Interviewer: The target is a phage head-tail adaptor from Pseudoalteromonas, or possibly one domain of it: MYRLRASQKRHRAKLFNEEKVQGKRGDSKKLVLLSTVKGLFIKKRGDKDSTDSLEVSTAQATFSCDYRANFESVVCIEVGGIRYNVSDVTNVDLANVKLMFDLERNL

The starting design is a minibinder: GEYEDVKVEVTPKLPIEELSDIAEKYLDPDYLWDVYPDPKGTKSIIEIEYLKKSKKNFKKFLKELKKYGKVRVN

Predicted structure:
Amino acid sequence: MYRLRASQKRHRAKLFNEEKVQGKRGDSKKLVLLSTVKGLFIKKRGDKDSTDSLEVSTAQATFSCDYRANFESVVCIEVGGIRYNVSDVTNVDLANVKLMFDLERNL
Amino acid sequence: GEYEDVKVEVTPKLPIEELSDIAEKYLDPDYLWDVYPDPKGTKSIIEIEYLKKSKKNFKKFLKELKKYGKVRVN
Repeated sequence: MYRLRASQKRHRAKLFNEEKVQGKRGDSKKLVLLSTVKGLFIKKRGDKDSTDSLEVSTAQATFSCDYRANFESVVCIEVGGIRYNVSDVTNVDLANVKLMFDLERNL
Repeated sequence: GEYEDVKVEVTPKLPIEELSDIAEKYLDPDYLWDVYPDPKGTKSIIEIEYLKKSKKNFKKFLKELKKYGKVRVN
């Protein structure tokens, strides 16, 4: 309930933030690898990996890992070679122990 | 089991992709290791849970990291 146990951290993920890249013609944004961590990945309904997937607009999942303050800027998480957008970041119980990322990708 | 939990710091910061690649090469993929920058962005951190019987591999990992900067083990 409070912290992830080591046995629950089965999935290695790449956590990305965005950085502006200023060029002579203007700004662009790129994903920058912030961290590689182990955590708990849970698929939700709507993923195309289901046997008879409905044509839903998004696939949803969660990824949880140990709390680190600099992870609050994470915008994209890659797990199993699949990139998800981060729709929300939660410091569980405001306890600085566990982060939970709500993940979405367009199908 | 007989595990050690350590935090290793490399100063100046090593790019996270490079530190992750070194960790994948030297550390057992089933072990817990997390790679991230410190909040100020001045150093790179890897937190590791390793089996004490695998201490030789951890020592090889540290030796490789020392090529890139100052290594501190906590």

Designer: Every structure here is computed, as is every judgment that a mutation strengthens, weakens or preserves binding; nothing is measured.

Interviewer: The first trial puts W33Q and Y36W in the binder's second strand. W33 lies against target R12 and T36, and Y36 against target R68 and F71. What happens?

Designer: Predicted binding is much weaker, with no reliable pose. Losing the tryptophan surface at 33 or crowding 36 could be responsible.

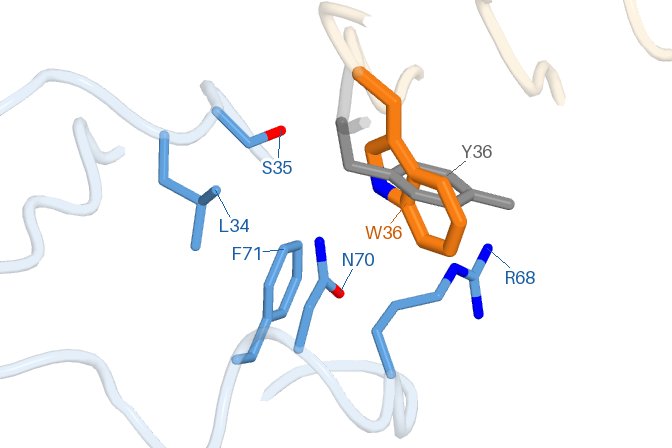
Y36W near target R68 and F71, with the old side chain gray, the new one orange and target residues blue. Each close-up shows one of several predicted models, with close polar atoms joined by dashes; a bond that most other predictions lack is treated as absent in the text.

Interviewer: What about S20T, in the first helix, where serine hydrogen-bonds to target T36?

Designer: The calculation favors it, making this the best design so far. Threonine keeps the hydrogen bond and also packs against T36, probably through its extra methyl group.

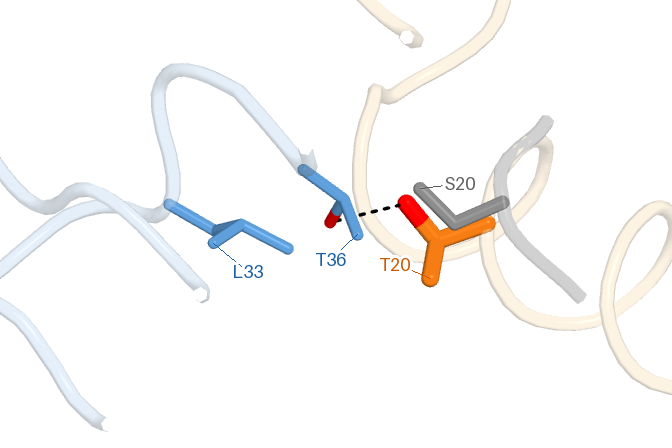
S20T beside target L33 and T36.

Interviewer: K13A changes a loop residue with no lasting target contact. Does it matter?

Designer: Predicted binding is essentially unchanged, so K13 stays. Alanine makes no steady contact either, although binder D30 gains a backbone hydrogen bond to target K38.

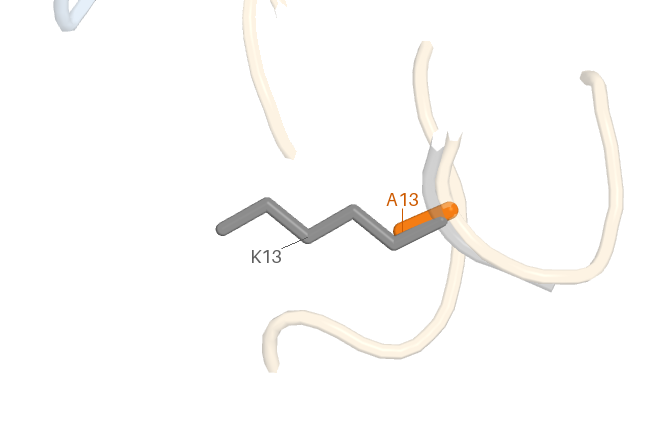
K13A, with no target residue close enough to draw.

Interviewer: Now L32Y and V35P, in the second strand. L32 touches target A6, K9 and K38, while V35 hydrogen-bonds through its backbone to target S35 and T36.

Designer: The pair is strongly disfavored, and no dependable pose emerges. Proline lacks the amide hydrogen used in strand pairing, and tyrosine may be too bulky.

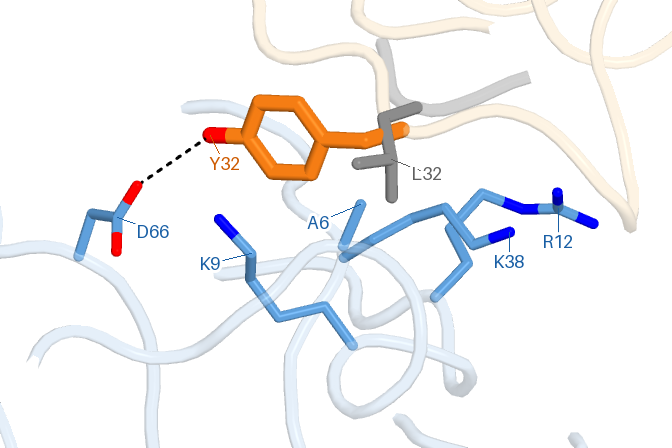
L32Y near target A6, K9 and K38.

Interviewer: And L32A with D34V? D34 touches target V37, hydrogen-bonds to the K38 backbone and forms a salt bridge with R68, close to the negative D66.

Designer: Predicted binding is stronger, and both are carried forward. The pose shifts: A32 touches target A6 and K9, and V34 packs against V37, R68 and F71. Binder Y3 reaches target A6, and binder E17 pairs with target K14, though some earlier contacts go. Less bulk at 32, or a hydrophobic side chain replacing the charge near D66, may improve the fit.

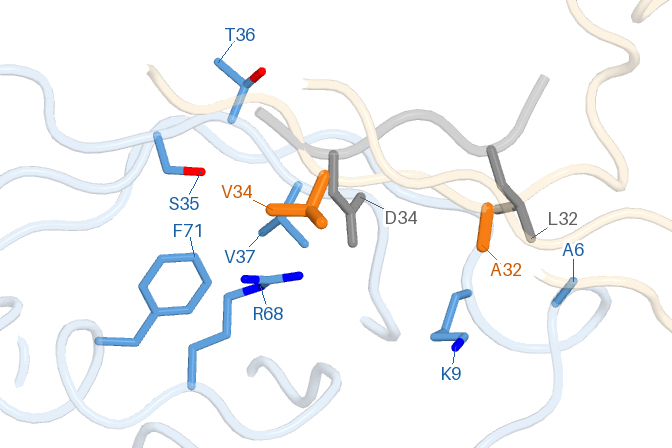
L32A and D34V with target A6, K9, V37, R68 and F71.

Interviewer: Next, A32L restores leucine beside target A6 and K9, along with E49K. E49, in the third strand, forms salt bridges with target R3 and K9.

Designer: The calculation strongly disfavors this and finds no convincing pose. Lysine would face positive charges that glutamate complements, though leucine may contribute too.

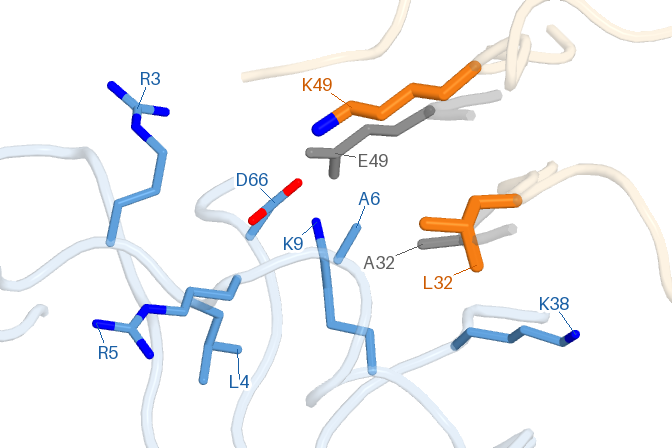
E49K and A32L near target R3, A6 and K9.

Interviewer: What of I22L and E24V, in the first helix? I22 has no steady target contact, and E24 forms a salt bridge with target R12.

Designer: Together they give stronger predicted binding and the best design so far. L22 stays off the target, V24 packs against R12, and binder D28 now pairs with R12 and touches target K38. D28 may compensate for the lost charge, but neither mutation can be credited alone.

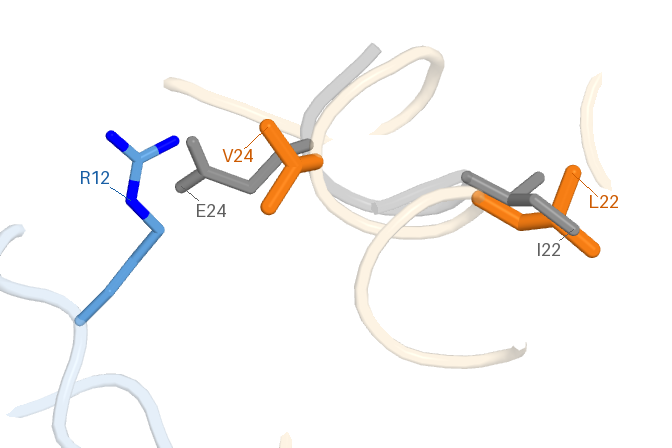
E24V and I22L with target R12.

Interviewer: V24E returns glutamate to the spot against target R12, while A32R replaces the alanine touching target A6 and K9. How does that fare?

Designer: Predicted binding is far weaker, although the R12 salt bridge returns. R32 hydrogen-bonds to the target backbone but sits near the positive R10 and K38, and binder D5 loses its salt bridge with target R3. Bulk and repulsion at 32 plausibly outweigh the new bonds.

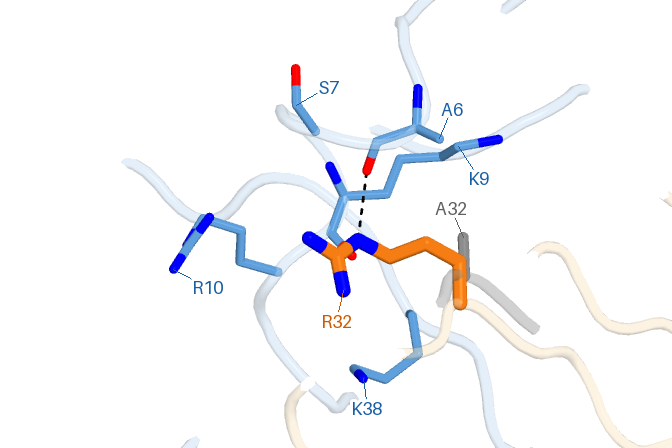
A32R among target A6, K9, R10 and K38.

Interviewer: What about A32L alone, at that same contact with target A6 and K9?

Designer: It is heavily disfavored. Leucine touches the same residues, but binder Y3, D5 and D28 lose contacts with target R5, R3 and K38, respectively. This pose seems to need a small residue here so that other parts can approach.

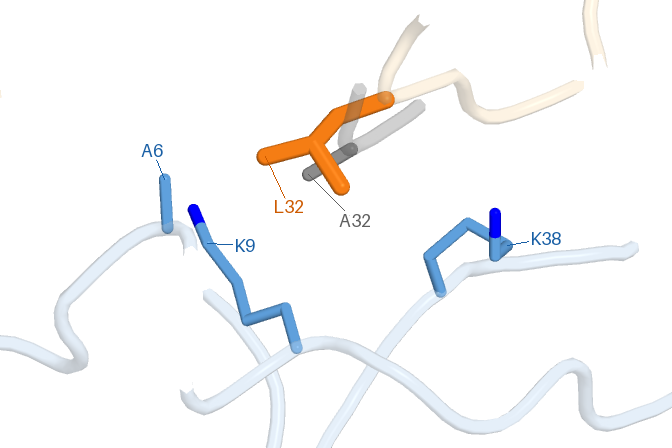
A32L beside target A6, K9 and K38.

Interviewer: V35F enlarges a strand residue whose backbone bonds to target S35 and T36. With what result?

Designer: Much weaker predicted binding. The backbone bonds survive and the ring packs against T36, but binder E17 loses target K14 and L33. The ring may nudge the helix away.

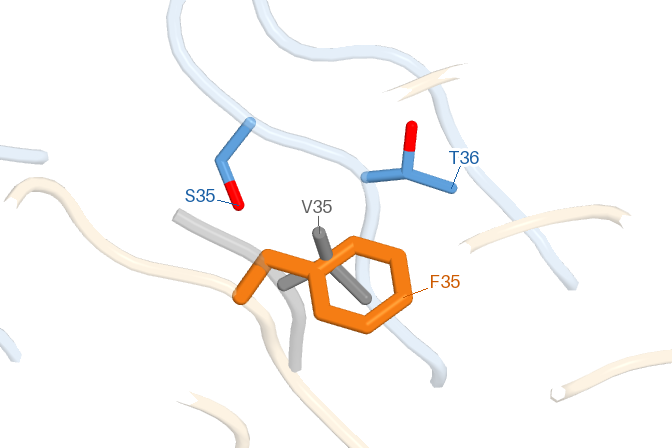
V35F beside target S35 and T36.

Interviewer: Now E17S with W33F. E17, in the helix, contacts target K14 and L33. W33 spans target R12, T36, V37 and K38, pairing with the K38 backbone.

Designer: Predicted binding weakens. S17 makes no steady contact, and F33 holds on to K38 alone. Both smaller side chains give up contacts, so either could explain it.

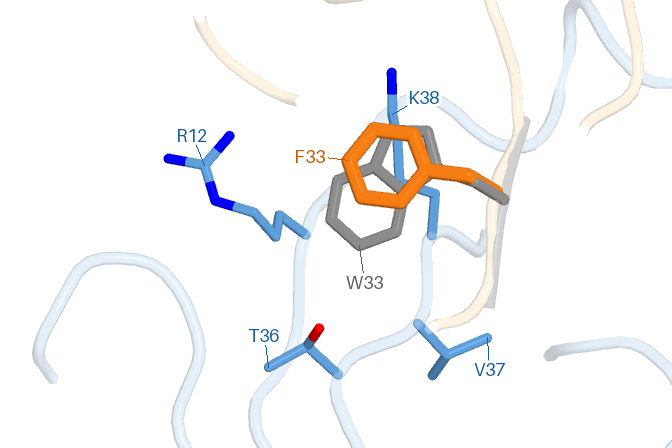
W33F with target R12, T36, V37 and K38.

Interviewer: How about I16V and Y36G? The helix's I16 rests on target L33 and S35, and Y36 now packs against and hydrogen-bonds to target R68.

Designer: The calculation strongly disfavors them. V16 keeps both contacts, while G36 only grazes target S35. Glycine is the likelier culprit, since it removes the ring and can loosen a strand.

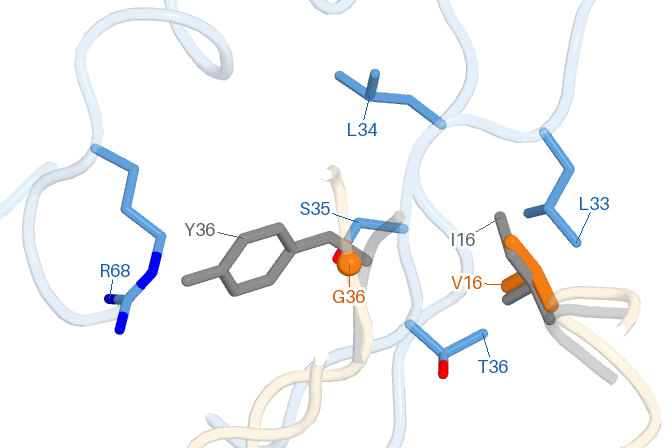
I16V and Y36G near target L33, S35 and R68.

Interviewer: And W33I alone, replacing the ring that spans target R12, T36, V37 and K38?

Designer: Predicted binding is much weaker, without a trustworthy pose. Hydrophobicity alone seems insufficient; tryptophan's broad, flat surface probably suits the long arginine and lysine side chains.

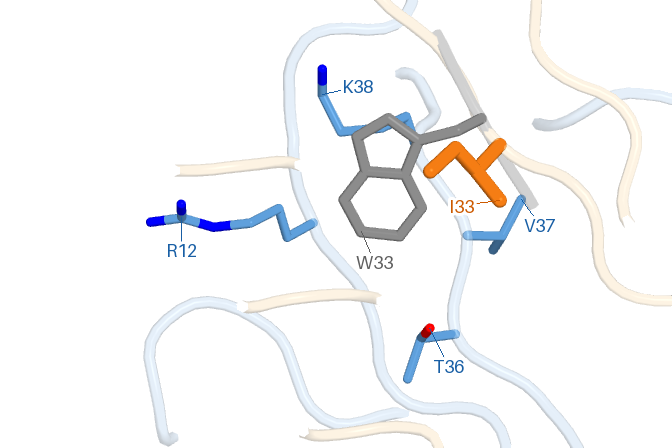
W33I laid onto the earlier design's pose, with target R12, T36, V37 and K38.

Interviewer: Next come T20L and E49G. T20 hydrogen-bonds to target T36, and E49 now forms salt bridges with target R3, R5 and K9.

Designer: This is strongly disfavored, again with no credible pose. Leucine has no hydroxyl and glycine no charge, and either loss might unsettle the interface.

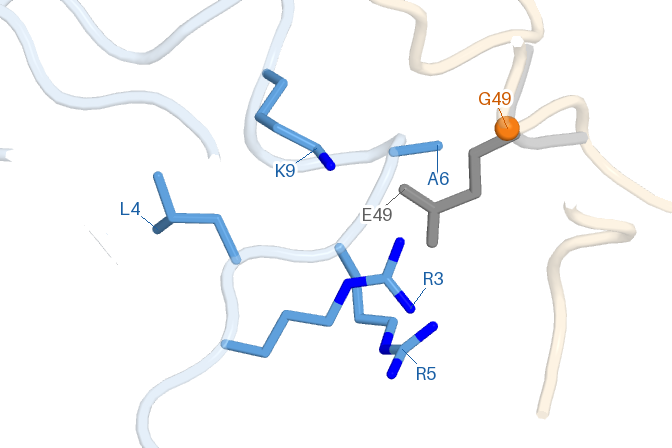
E49G laid onto the earlier design's pose, near target R3, R5 and K9.

Interviewer: V34A and Y36S shrink two strand residues. V34 touches target V37 and F71, and Y36 holds target R68. What follows?

Designer: Weaker predicted binding. A34 keeps V37 but loses F71, and S36 scarcely reaches R68. The pair probably covers too little of this patch.

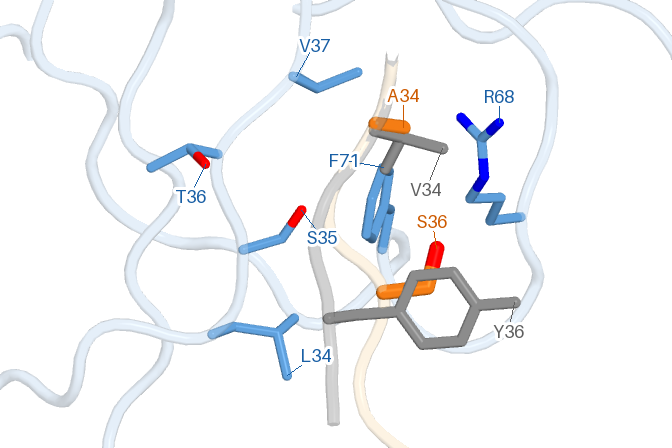
V34A and Y36S near target V37, R68 and F71.

Interviewer: What about Y31R with V34I? Y31, in a loop, makes a backbone hydrogen bond to target K38, and V34 sits against target V37 and F71.

Designer: Predicted binding falls sharply. R31 keeps the bond, but I34 loses F71, and binder Y3 and E49 lose target R5. Isoleucine may fit poorly, or arginine may be unwelcome near so much positive charge.

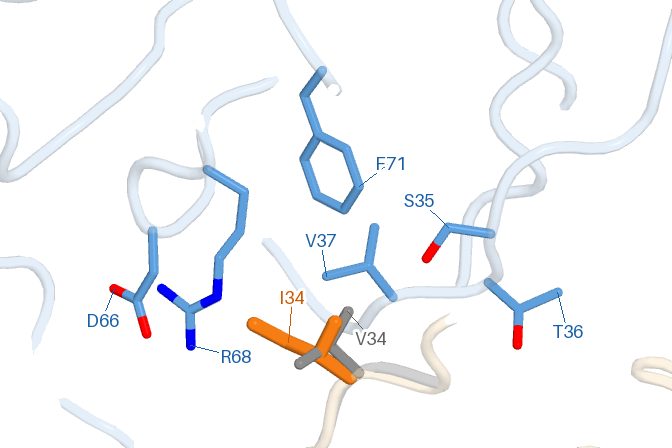
V34I near target V37, R68 and F71.

Interviewer: And Y3R with V35I? Y3, in the first strand, packs against target R5 and A6, while V35's backbone bonds to target S35 and T36.

Designer: The calculation disfavors them. The new arginine has no steady contact, perhaps being repelled by target R5. I35 keeps the backbone bonds, but binder E17 loses target L33, as with phenylalanine, hinting again at crowding.

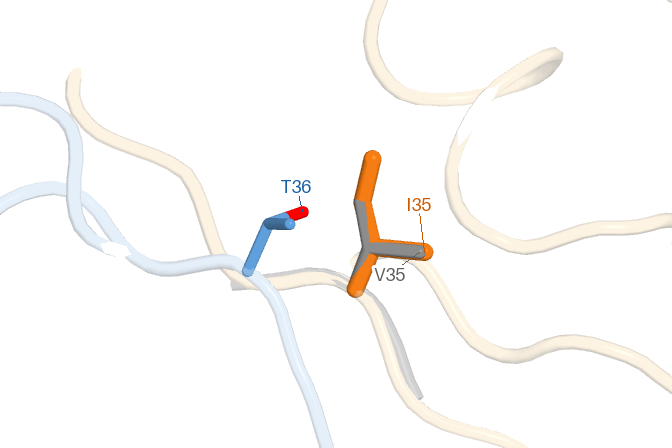
V35I beside target T36.

Interviewer: A32W puts tryptophan where alanine touches target A6 and K9. How does it do?

Designer: Predicted binding is far weaker. W32 reaches target K9, K38 and D66 but leaves A6, while binder W33 loses target V37 and binder V34 loses target F71. Its bulk apparently dislodges its strand neighbors.

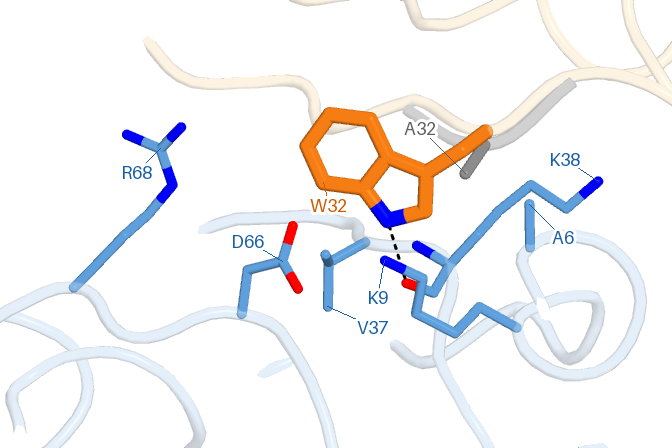
A32W among target A6, K9, K38 and D66.

Interviewer: What about Y36H with E49V? Y36 contacts target R68, and E49 pairs with target R3, R5 and K9 and touches A6.

Designer: They are strongly disfavored. H36 preserves both the packing and the hydrogen bond with R68, whereas V49 keeps only A6. The lost salt bridges are the likelier cause.

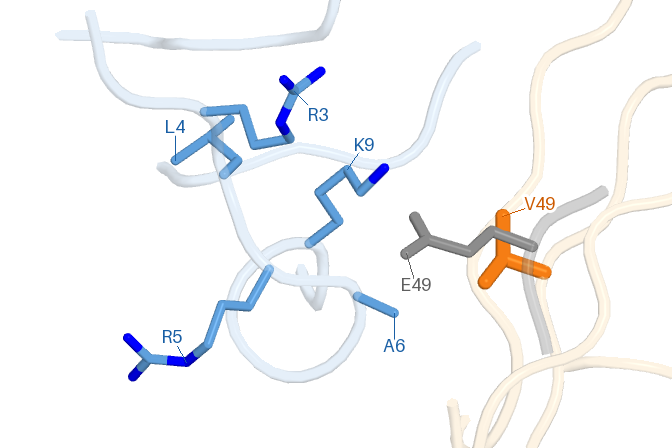
E49V near target R3, R5, A6 and K9.

Interviewer: Which design comes out best overall?

Designer: The one carrying S20T, I22L, E24V, L32A and D34V, with a confidently modelled interface and much stronger predicted binding than the start: GEYEDVKVEVTPKLPIEELTDLAVKYLDPDYAWVVYPDPKGTKSIIEIEYLKKSKKNFKKFLKELKKYGKVRVN

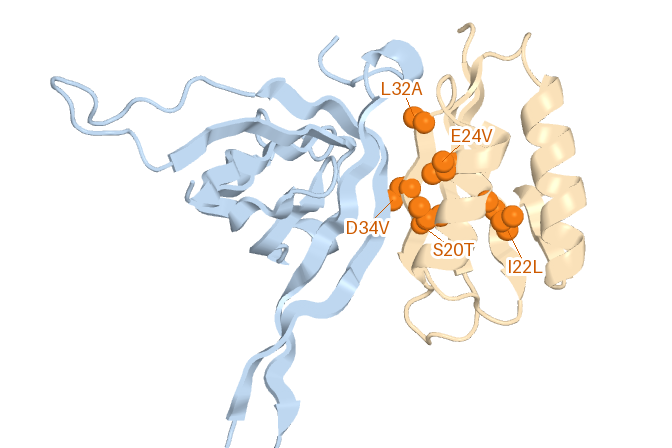
The final complex, target pale blue and binder pale orange, with side chains that differ from the start as orange spheres.

Interviewer: So what does this target want from a binder?

Designer: The predictions favor a binder strand paired with the target backbone from S35 to K38. Along it, they favor a small alanine at 32, tryptophan at 33, valines at 34 and 35, and tyrosine at 36 against target R68. In the binder's helix, threonine suits 20, opposite target T36, with I16 and E17 on target L33 and V24 on target R12.

Around that core, the favored design meets positive charges with acidic residues: E49 faces target R3, R5 and K9, supported by binder D5, E17, D28, D30 and E47 at other basic sites. Not every salt bridge is needed, since those at 24 and 34 disappear in favored pairs of mutations.

The predictions argue most clearly against bulk at 32 or 35 and against replacing W33. Less certainly, because those mutations come in pairs, they disfavor losing the acid at 49, shrinking 36, putting proline in the pairing strand and adding positive charges near the target's own.